Interviewer: The starting design is an antibody Fv against the Rho GTPase-activating protein gacHH from Dictyostelium discoideum.

Target: SNKESLPFRRDVIEKVINHLRENSLDTEGIFRLSGNMESVRGIVKSFAHGEPNLSFEVHNISNALKHYLRSLDPPLIPYEFFLMLLDARKNEDAETIRNIFWKIPSDNRVVLTLLVDLMVKISENSNVNKMNSKNLSIVFGPTILKPRTPTLDRMALMTETQLQCGIIQTFIEDFHYIF

Starting design: VH: EVQLVESGGDLVQPGGSLRLSCAASGFTFSIYYMHWVRQAPGKGLEWVSFISYDSSVIQYADSVKDRFTISRDNAKKSLYLQMTSLRAEDTAVYYCAKDKWDAFDIWGQGTLVTVSS VL: EIVMTQSPATLSVSPGERATLSCRASQSVWSMLHWYQQKPGQAPRRLIYTASTRATGIPARFSGSGSGTEFTLTISSLQSEDFAIYYCQQWLMWPPTFGGGTKVEIK

The two are predicted to dock like this:
Amino acid sequence: SNKESLPFRRDVIEKVINHLRENSLDTEGIFRLSGNMESVRGIVKSFAHGEPNLSFEVHNISNALKHYLRSLDPPLIPYEFFLMLLDARKNEDAETIRNIFWKIPSDNRVVLTLLVDLMVKISENSNVNKMNSKNLSIVFGPTILKPRTPTLDRMALMTETQLQCGIIQTFIEDFHYIF
Amino acid sequence: EVQLVESGGDLVQPGGSLRLSCAASGFTFSIYYMHWVRQAPGKGLEWVSFISYDSSVIQYADSVKDRFTISRDNAKKSLYLQMTSLRAEDTAVYYCAKDKWDAFDIWGQGTLVTVSS
Amino acid sequence: EIVMTQSPATLSVSPGERATLSCRASQSVWSMLHWYQQKPGQAPRRLIYTASTRATGIPARFSGSGSGTEFTLTISSLQSEDFAIYYCQQWLMWPPTFGGGTKVEIK
């Protein structure tokens, strides 16, 4: 129930993603299992101040990244791309998704590429960590892709959520085509 | 020790409403995805609805998507299914099921919903 | 949505013999295929997940194999308590879907 927005810090996100790449690929339920919420809040605060504190158990770090990304305004994928991506996903048009990705501002593209590459690496080891592309899409769909004004229409929200997840799943499964 | 217990099944007329509940115990409810699955008498299993651990992703089978609402209360370790505009084809035993890595590892014993005029 | 087709609908097998149950997906589900056992009057029980991994507590006579679109559940030496209906289920793609079931009857 916290609506506080946080600044986008590319360098912090890069450090956190690199740490997770080195430390999370064998971790069961990474990004899906919870951490200690008091620790997670403290870690998110360190991200926002530009001094990431990564001296915590890996689930606390992964949860902190997820909460940090969720708190960005604008989100990692800027608002103006939301409807275009959803429409492209609805039409199963991976070429258009690729074209839209390359129009995203460069700092956001770099972070998104690193984040999706991490998700690809995790999903490639899903026999161990149990996190396949579908599971990761459930975690990250509404986290990094969201509308400026959420709909109050329940049927529209269900459809948007399915498409948000589908876009992330497409990013992971077609990584080498899109990125 | 891990347990899911459904309740709220009843006999209702077509067009009626019911609210099903599922009480969880023996595991950390707040970190697991949950499902409703139903089984009409003498028939197979049919997935009904999904909710993620934090309710940020919710999905429904096409046959129920404009009539049923899934919700959860992690503090009360409870899952809910609000059903409206019930039809005869909704007659079934309704199970809640715990998701473990895309498979349903724990099922409740089910609650019977009968829709009959 | 992905249609799961199980065959045969009913399988009659003598105790001690091998039972082989088939499940076919309308498109590839990779290894995201699961098997459940349901005895009369009971909730389903997870037997096999991810095509070939036995759930905790499931006897070794149950084994699963396959990937892509073709999957098999094998009971290597059928016991009287194995009388039940067996369902396959995929969840690679939304929505999760079940096969129609195979009823295993003891001869």
């Amino acid at each position: 129930s916290n609506k506080e927005s946080l600044p986008f810090r590319r360098d912090v996100i890069e450090k956190v993603i690199n740490h997770l790449r080195e430390n999370s690929l064998d971790t069961e339920g990474i990004f899906r299992l919870s951490g200690n919420m008091e620790s997670v809040r403290g870690i998110v605060k360190s991200f926002a101040h530009g001094e990431p504190n990564l001296s915590f158990e890996v689930h606390n770090i992964s949860n902190a990244l997820k909460h940090y990304l969720r708190s960005l305004d604008p989100p990692l994928i800027p608002y103006e791309f939301f409807l275009m991506l959803l429409d492209a996903r609805k039409n199963e048009d991976a070429e258009t998704i690729r074209n839209i990705f390359w129009k995203i501002p460069s700092d956001n593209r770099v972070v998104l590429t690193l984040l999706v590459d991490l998700m690809v690496k995790i999903s490639e080891n899903s026999n161990v960590n149990k996190m396949n592309s579908k599971n990761l899409s459930i975690v990250f769909g509404p986290t990094i892709l969201k509308p400026r004004t959420p709909t109050l229409d329940r049927m529209a929200l269900m459809t948007e959520t399915q498409l948000q997840c589908g876009i992330i799943q497409t990013f992971i499964e077609d990584f080498h085509y899109i990125f | 020790e891990v347990q899911l217990v459904e309740s709220g099944g009843d006999l209702v007329q077509p067009g009626g409403s019911l609210r099903l509940s599922c009480a969880a115990s023996g595991f950390t409810f707040s970190i697991y995805y949950m499902h409703w699955v139903r089984q009409a008498p003498g028939k197979g299993l049919e997935w009904v609805s999904f909710i993620s651990y934090d309710s940020s992703v919710i999905q429904y089978a096409d046959s129920v998507k404009d009539r049923f609402t899934i919700s959860r209360d992690n503090a009360k370790k409870s899952l809910y299914l609000q059903m409206t505009s019930l039809r005869a084809e909704d007659t079934a035993v309704y199970y809640c099921a715990k998701d473990k890595w895309d498979a349903f590892d724990i099922w409740g014993q089910g609650t019977l919903v009968t829709v009959s005029s | 949505e992905i249609v799961m087709t199980q065959s045969p609908a009913t399988l009659s097998v003598s105790p001690g013999e091998r039972a082989t149950l088939s499940c076919r997906a309308s498109q590839s589900v990779w290894s995201m295929l699961h098997w459940y056992q349901q005895k009369p009057g009971q909730a389903p029980r997870r037997l096999i997940y991810t095509a070939s991994t036995r759930a905790t507590g499931i006897p070794a006579r149950f084994s699963g194999s396959g990937s892509g679109t073709e999957f098999t559940l094998t009971i290597s030496s059928l016991q009287s308590e194995d009388f039940a209906i067996y369902y396959c289920q995929q969840w690679l793609m939304w929505p999760p879907t079940f096969g129609g079931g195979t009823k295993v009857e003891i001869k």

How does it sit?

Designer: The structures and binding effects here are all model predictions, not experimental findings. H: and L: mark the binder's heavy and light chains, target residues have no prefix, and numbering is sequential along each chain.

H:Y33, H:F50, H:V57, L:W91 and L:W94 surround I138 on a target helix. H:W101 rests against loop residues E28, G29, R32 and K130. H:D54, H:D99 and H:D102 form salt bridges with R70, R32 and K134, respectively, while the heavy framework meets R154, M155 and M158.

Interviewer: Does the H:Y53->D change make this a weaker binder?

Designer: Not weaker; predicted stronger, in fact. This CDR-H2 tyrosine hydrogen-bonds to K66, whereas aspartate only grazes R32. A small acid plausibly suits the positive neighborhood of R32, K66 and R70. This becomes the working design, the one to beat.

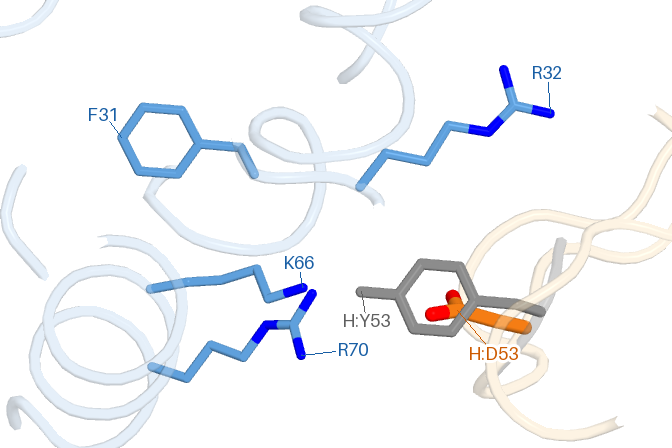
H:Y53->D near F31, R32, K66 and R70, with the old side chain gray, the new one orange and target residues blue. In every panel, a dashed line is a polar contact in that particular model; the text goes by what most predictions agree on, which may be fewer bonds.

Interviewer: Predict the consequence of H:W101->K for target engagement.

Designer: Probably far weaker engagement. The CDR-H3 tryptophan hydrogen-bonds to E28 and lies against E28, G29, R32, L33 and K130. Lysine cannot be placed reliably, so its contacts are unknown. Losing the broad ring and adding positive charge near R32 and K130 could both hurt. Tryptophan stays.

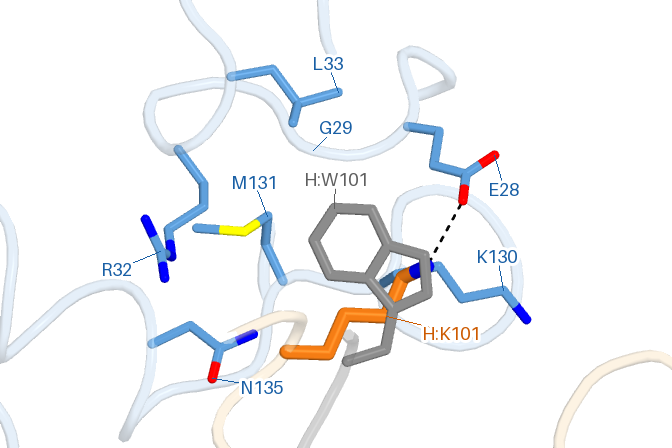
H:W101->K with E28, G29, R32, L33 and K130.

Interviewer: Any binding benefit from H:W101->Y?

Designer: None. It's a predicted liability. Tyrosine still touches E28, L33 and K130, but loses G29, R32 and the hydrogen bond to E28. New salt bridges elsewhere, H:D53 with K66 and H:D102 with R32, do not rescue it. These loops seem to prefer tryptophan's larger ring, which is retained.

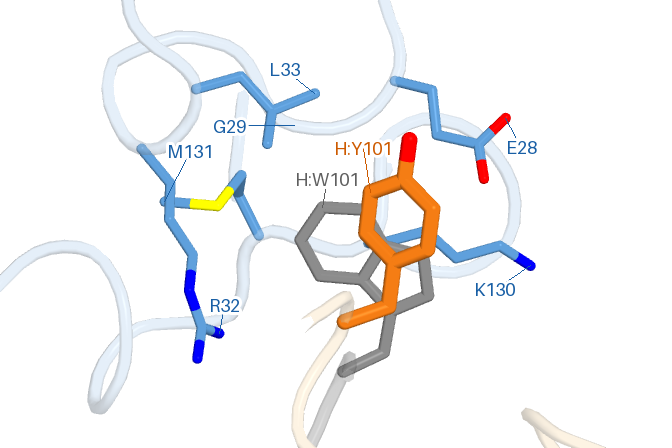
H:W101->Y with E28, G29, R32, L33 and K130.

Interviewer: I wonder whether L:M93->D weakens binding.

Designer: No, the modelled binding is stronger. Methionine at this CDR-L3 position has no stable target contact, and aspartate just brushes Q169. Elsewhere, H:T69 gains packing against R154. Those small differences do not clearly explain the gain, but the change joins the working design.

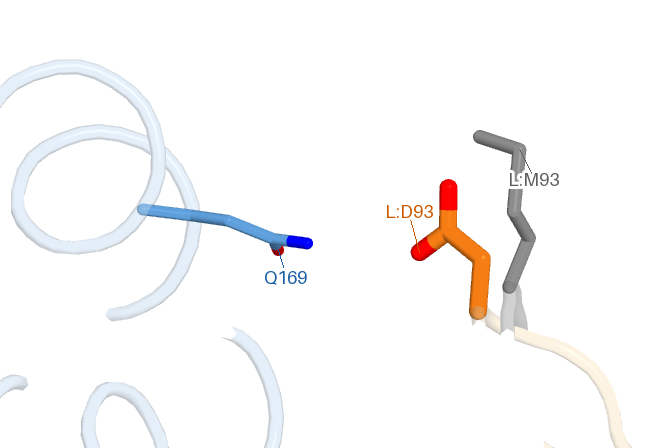
L:M93->D beside Q169.

Interviewer: What do you predict for engagement with L:W30->K?

Designer: Probably stronger engagement. This CDR-L1 tryptophan touches E173 in the starting design but has no lasting contact in the working design. Lysine has none either, so the contacts leave the improvement unexplained. The lysine is carried forward.

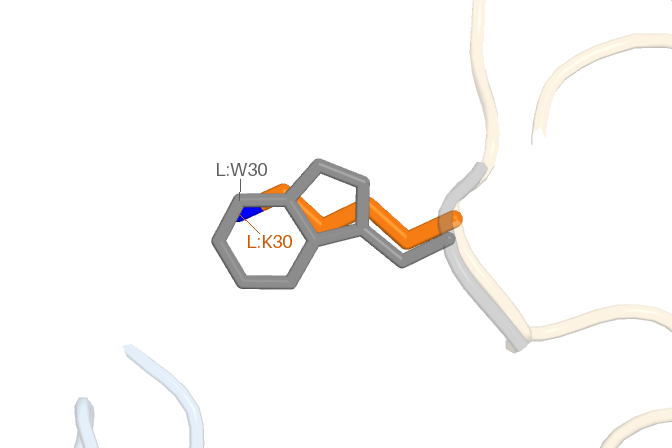
L:W30->K, with no target residue close enough to draw.

Interviewer: Does H:Y33->Q bring any binding benefit?

Designer: None; it is expected to be a liability. The CDR-H1 tyrosine lies against both R32 and I138, and glutamine scarcely reaches either. The backbone hydrogen bonds from H:K65 and H:F68 to R154 also disappear. The ring probably spans the space between target loop and helix better than a flexible amide does. Tyrosine stays.

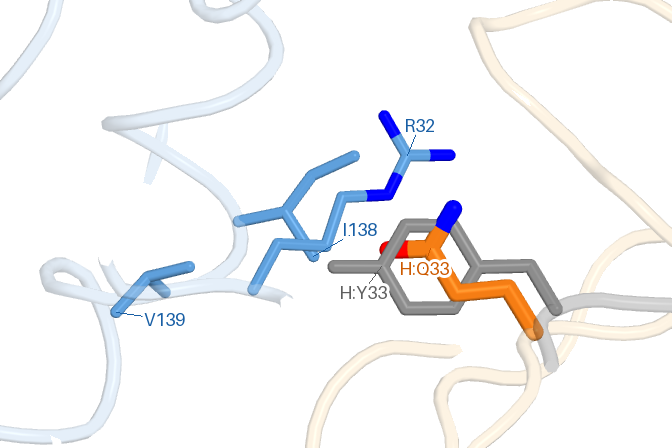
H:Y33->Q with R32, I138 and V139.

Interviewer: Would L:M32->D make a weaker binder?

Designer: Not weaker, just about equivalent in the prediction. In CDR-L1, methionine skims N132, and aspartate skims N132 and K134 without forming a salt bridge. Elsewhere, H:I31 gains contact with S34 while H:W101 loses R32, perhaps an even trade. The working design is unchanged.

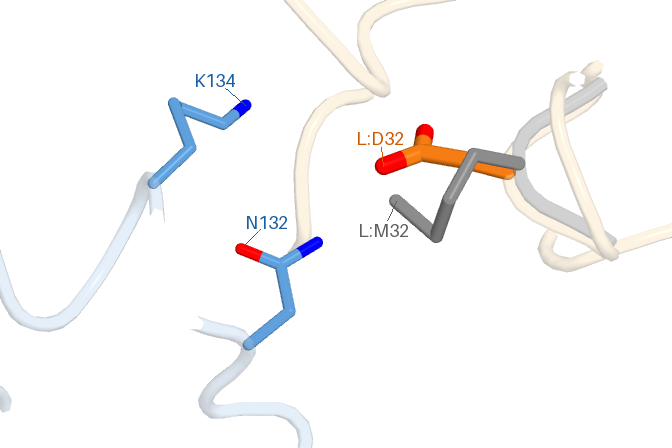
L:M32->D near N132 and K134.

Interviewer: Predict what H:V57->W does to engagement.

Designer: Probably much weaker engagement. This CDR-H2 valine nestles among I138, P142, T161 and C165. Tryptophan keeps the others but loses P142, and both H:Y33 and L:W94 come off I138. I infer that the site is too tight for the large ring, which disturbs the neighboring packing. Valine remains.

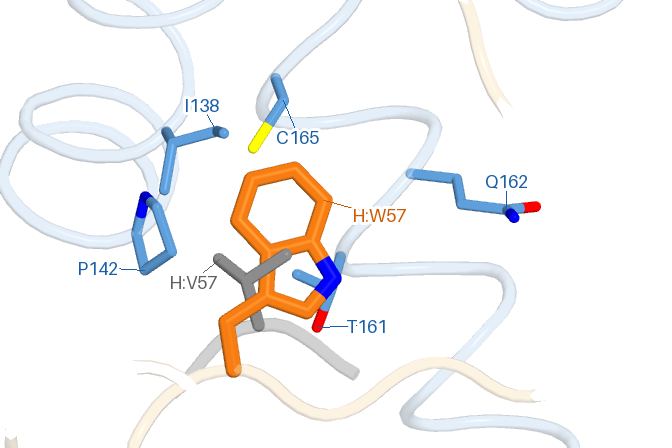
H:V57->W among I138, P142, T161, Q162 and C165.

Interviewer: Any binding benefit from L:M32->S?

Designer: Yes, a predicted benefit. Methionine's faint touch on N132 goes, and serine makes no persistent contact, so no new interaction accounts for it. Since aspartate is roughly neutral here, being both small and uncharged may matter. Serine enters the working design.

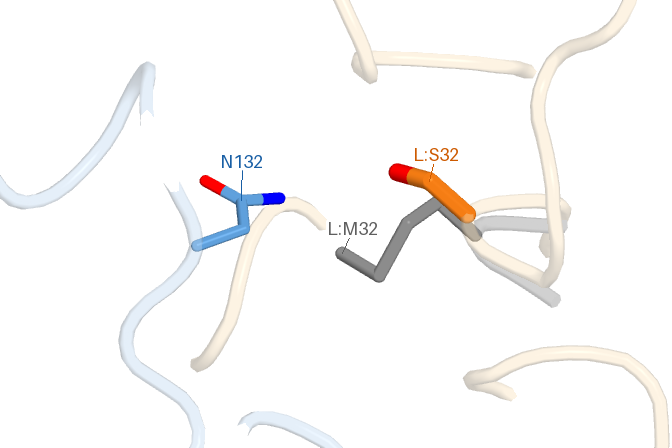
L:M32->S beside N132.

Interviewer: Do H:S56->V and L:W94->Y together make a weaker binder?

Designer: Yes, a weaker binder by prediction. In CDR-H2, serine and valine both rest on P142. In CDR-L3, tyrosine meets Q162 in place of tryptophan's contact with I138. The hydrogen bonds from H:Y33 to R32 and H:D102 to N135 also go. Leaving I138 may be costly, but this design cannot separate the two changes. Neither is kept.

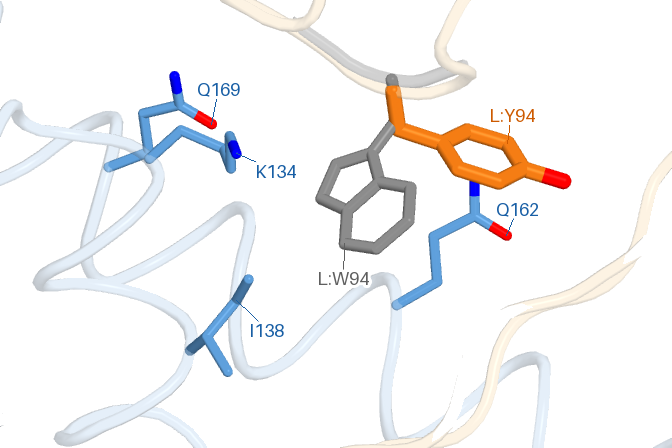
L:W94->Y with K134, I138, Q162 and Q169.

Interviewer: And the consequence of L:W94->F alone?

Designer: Probably weaker engagement. Phenylalanine keeps I138 and adds K134, and L:D93 gains a hydrogen bond to Q169. However, H:D53 loses the salt bridge it now makes with R32 in the working design, H:W101 comes off R32, and H:K65 comes off M155. The smaller ring may seat the binder differently, so tryptophan could matter beyond its own contact. It stays.

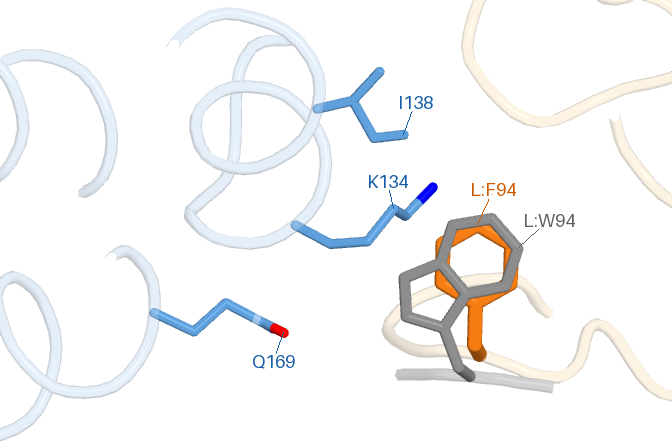
L:W94->F with K134, I138 and Q169.

Interviewer: Is there any benefit from H:F50->I?

Designer: None. It's a large predicted liability. The CDR-H2 phenylalanine presses on I138, while isoleucine finds no consistent contact. R32 also loses its bonds to H:I31, H:Y33 and H:D53, although it gains a salt bridge with H:D99. Hydrophobicity apparently is not enough without the ring's reach and shape. Phenylalanine is retained.

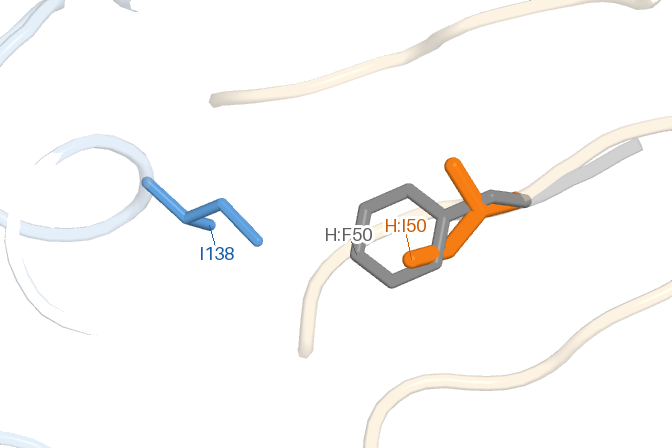
H:F50->I beside I138.

Interviewer: Tell me whether H:I31->S weakens binding.

Designer: Not weaker; the computed binding is about the same. This CDR-H1 position bonds to R32 through its backbone, which serine preserves while adding a hydrogen bond to S34. Against that, H:Y33 loses its hydrogen bond to R32, H:W101 loses its packing there, and L:D93 sits near the similarly charged E173. Gains and losses may cancel, and the change is not adopted.

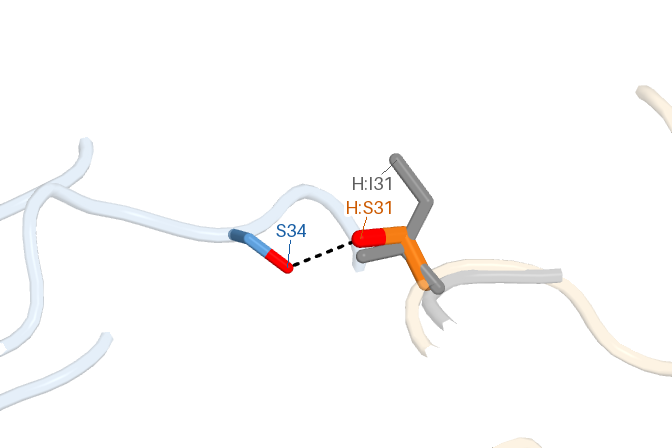
H:I31->S beside S34.

Interviewer: Predict the consequence of H:I31->T together with L:T50->Y.

Designer: Probably little change in engagement. H:T31 gives up the backbone bond to R32 and only grazes S34. In CDR-L2, L:Y50 reaches K130, where threonine has no regular contact. R32 trades its bonds with H:Y33 and H:D53 for salt bridges with H:D99 and H:D102. The individual effects cannot be separated, and neither change is carried forward.

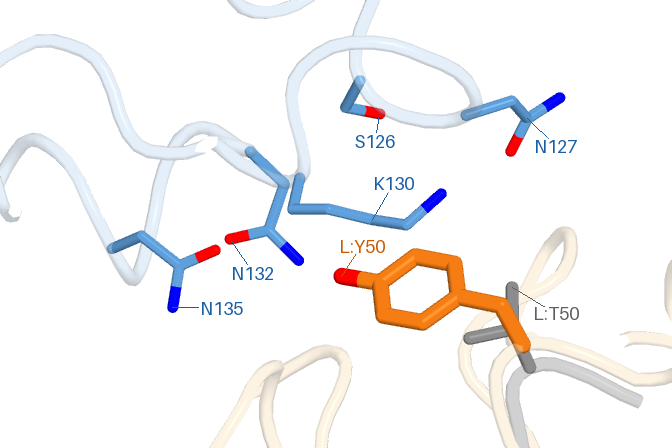
L:T50->Y with S126, N127, K130, N132 and N135.

Interviewer: Which design is best overall?

Designer: The one carrying H:Y53->D, L:M93->D, L:W30->K and L:M32->S. It is predicted to bind far better than the start, with a confidently modelled interface.

Final design: VH: EVQLVESGGDLVQPGGSLRLSCAASGFTFSIYYMHWVRQAPGKGLEWVSFISDDSSVIQYADSVKDRFTISRDNAKKSLYLQMTSLRAEDTAVYYCAKDKWDAFDIWGQGTLVTVSS VL: EIVMTQSPATLSVSPGERATLSCRASQSVKSSLHWYQQKPGQAPRRLIYTASTRATGIPARFSGSGSGTEFTLTISSLQSEDFAIYYCQQWLDWPPTFGGGTKVEIK

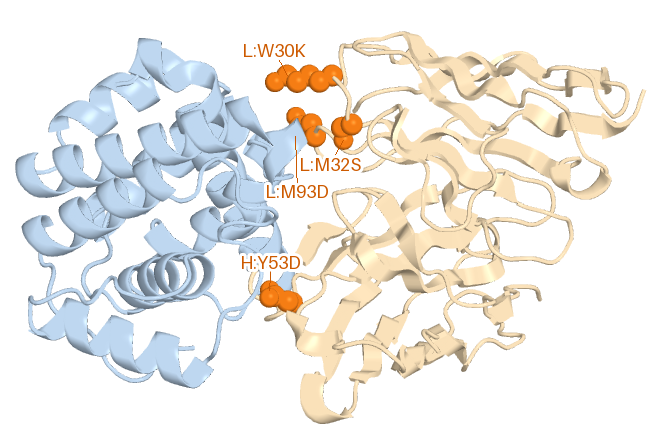
The final complex, with the target pale blue, the binder pale orange and side chains that differ from the start as orange spheres.

Interviewer: What does this target want from a binder?

Designer: The predictions favor aromatic rings around I138, from H:Y33, H:F50 and L:W94, with a compact valine at H:57 and a broad tryptophan at H:101 against the target loops. They also favor aspartate at H:53, facing R32. H:D54 with R70, H:D102 and L:W91 with K134, and the heavy framework along R154 to M158 complete the modelled interface, though no change tests them.

At the light chain's edge, the predictions prefer polar L:K30, L:S32 and L:D93 to the original hydrophobic residues, despite little direct contact. H:31 tolerates serine. They argue against bulk at H:57, lysine at H:101, and shrinking or removing the rings at H:33, H:50, H:101 and L:94.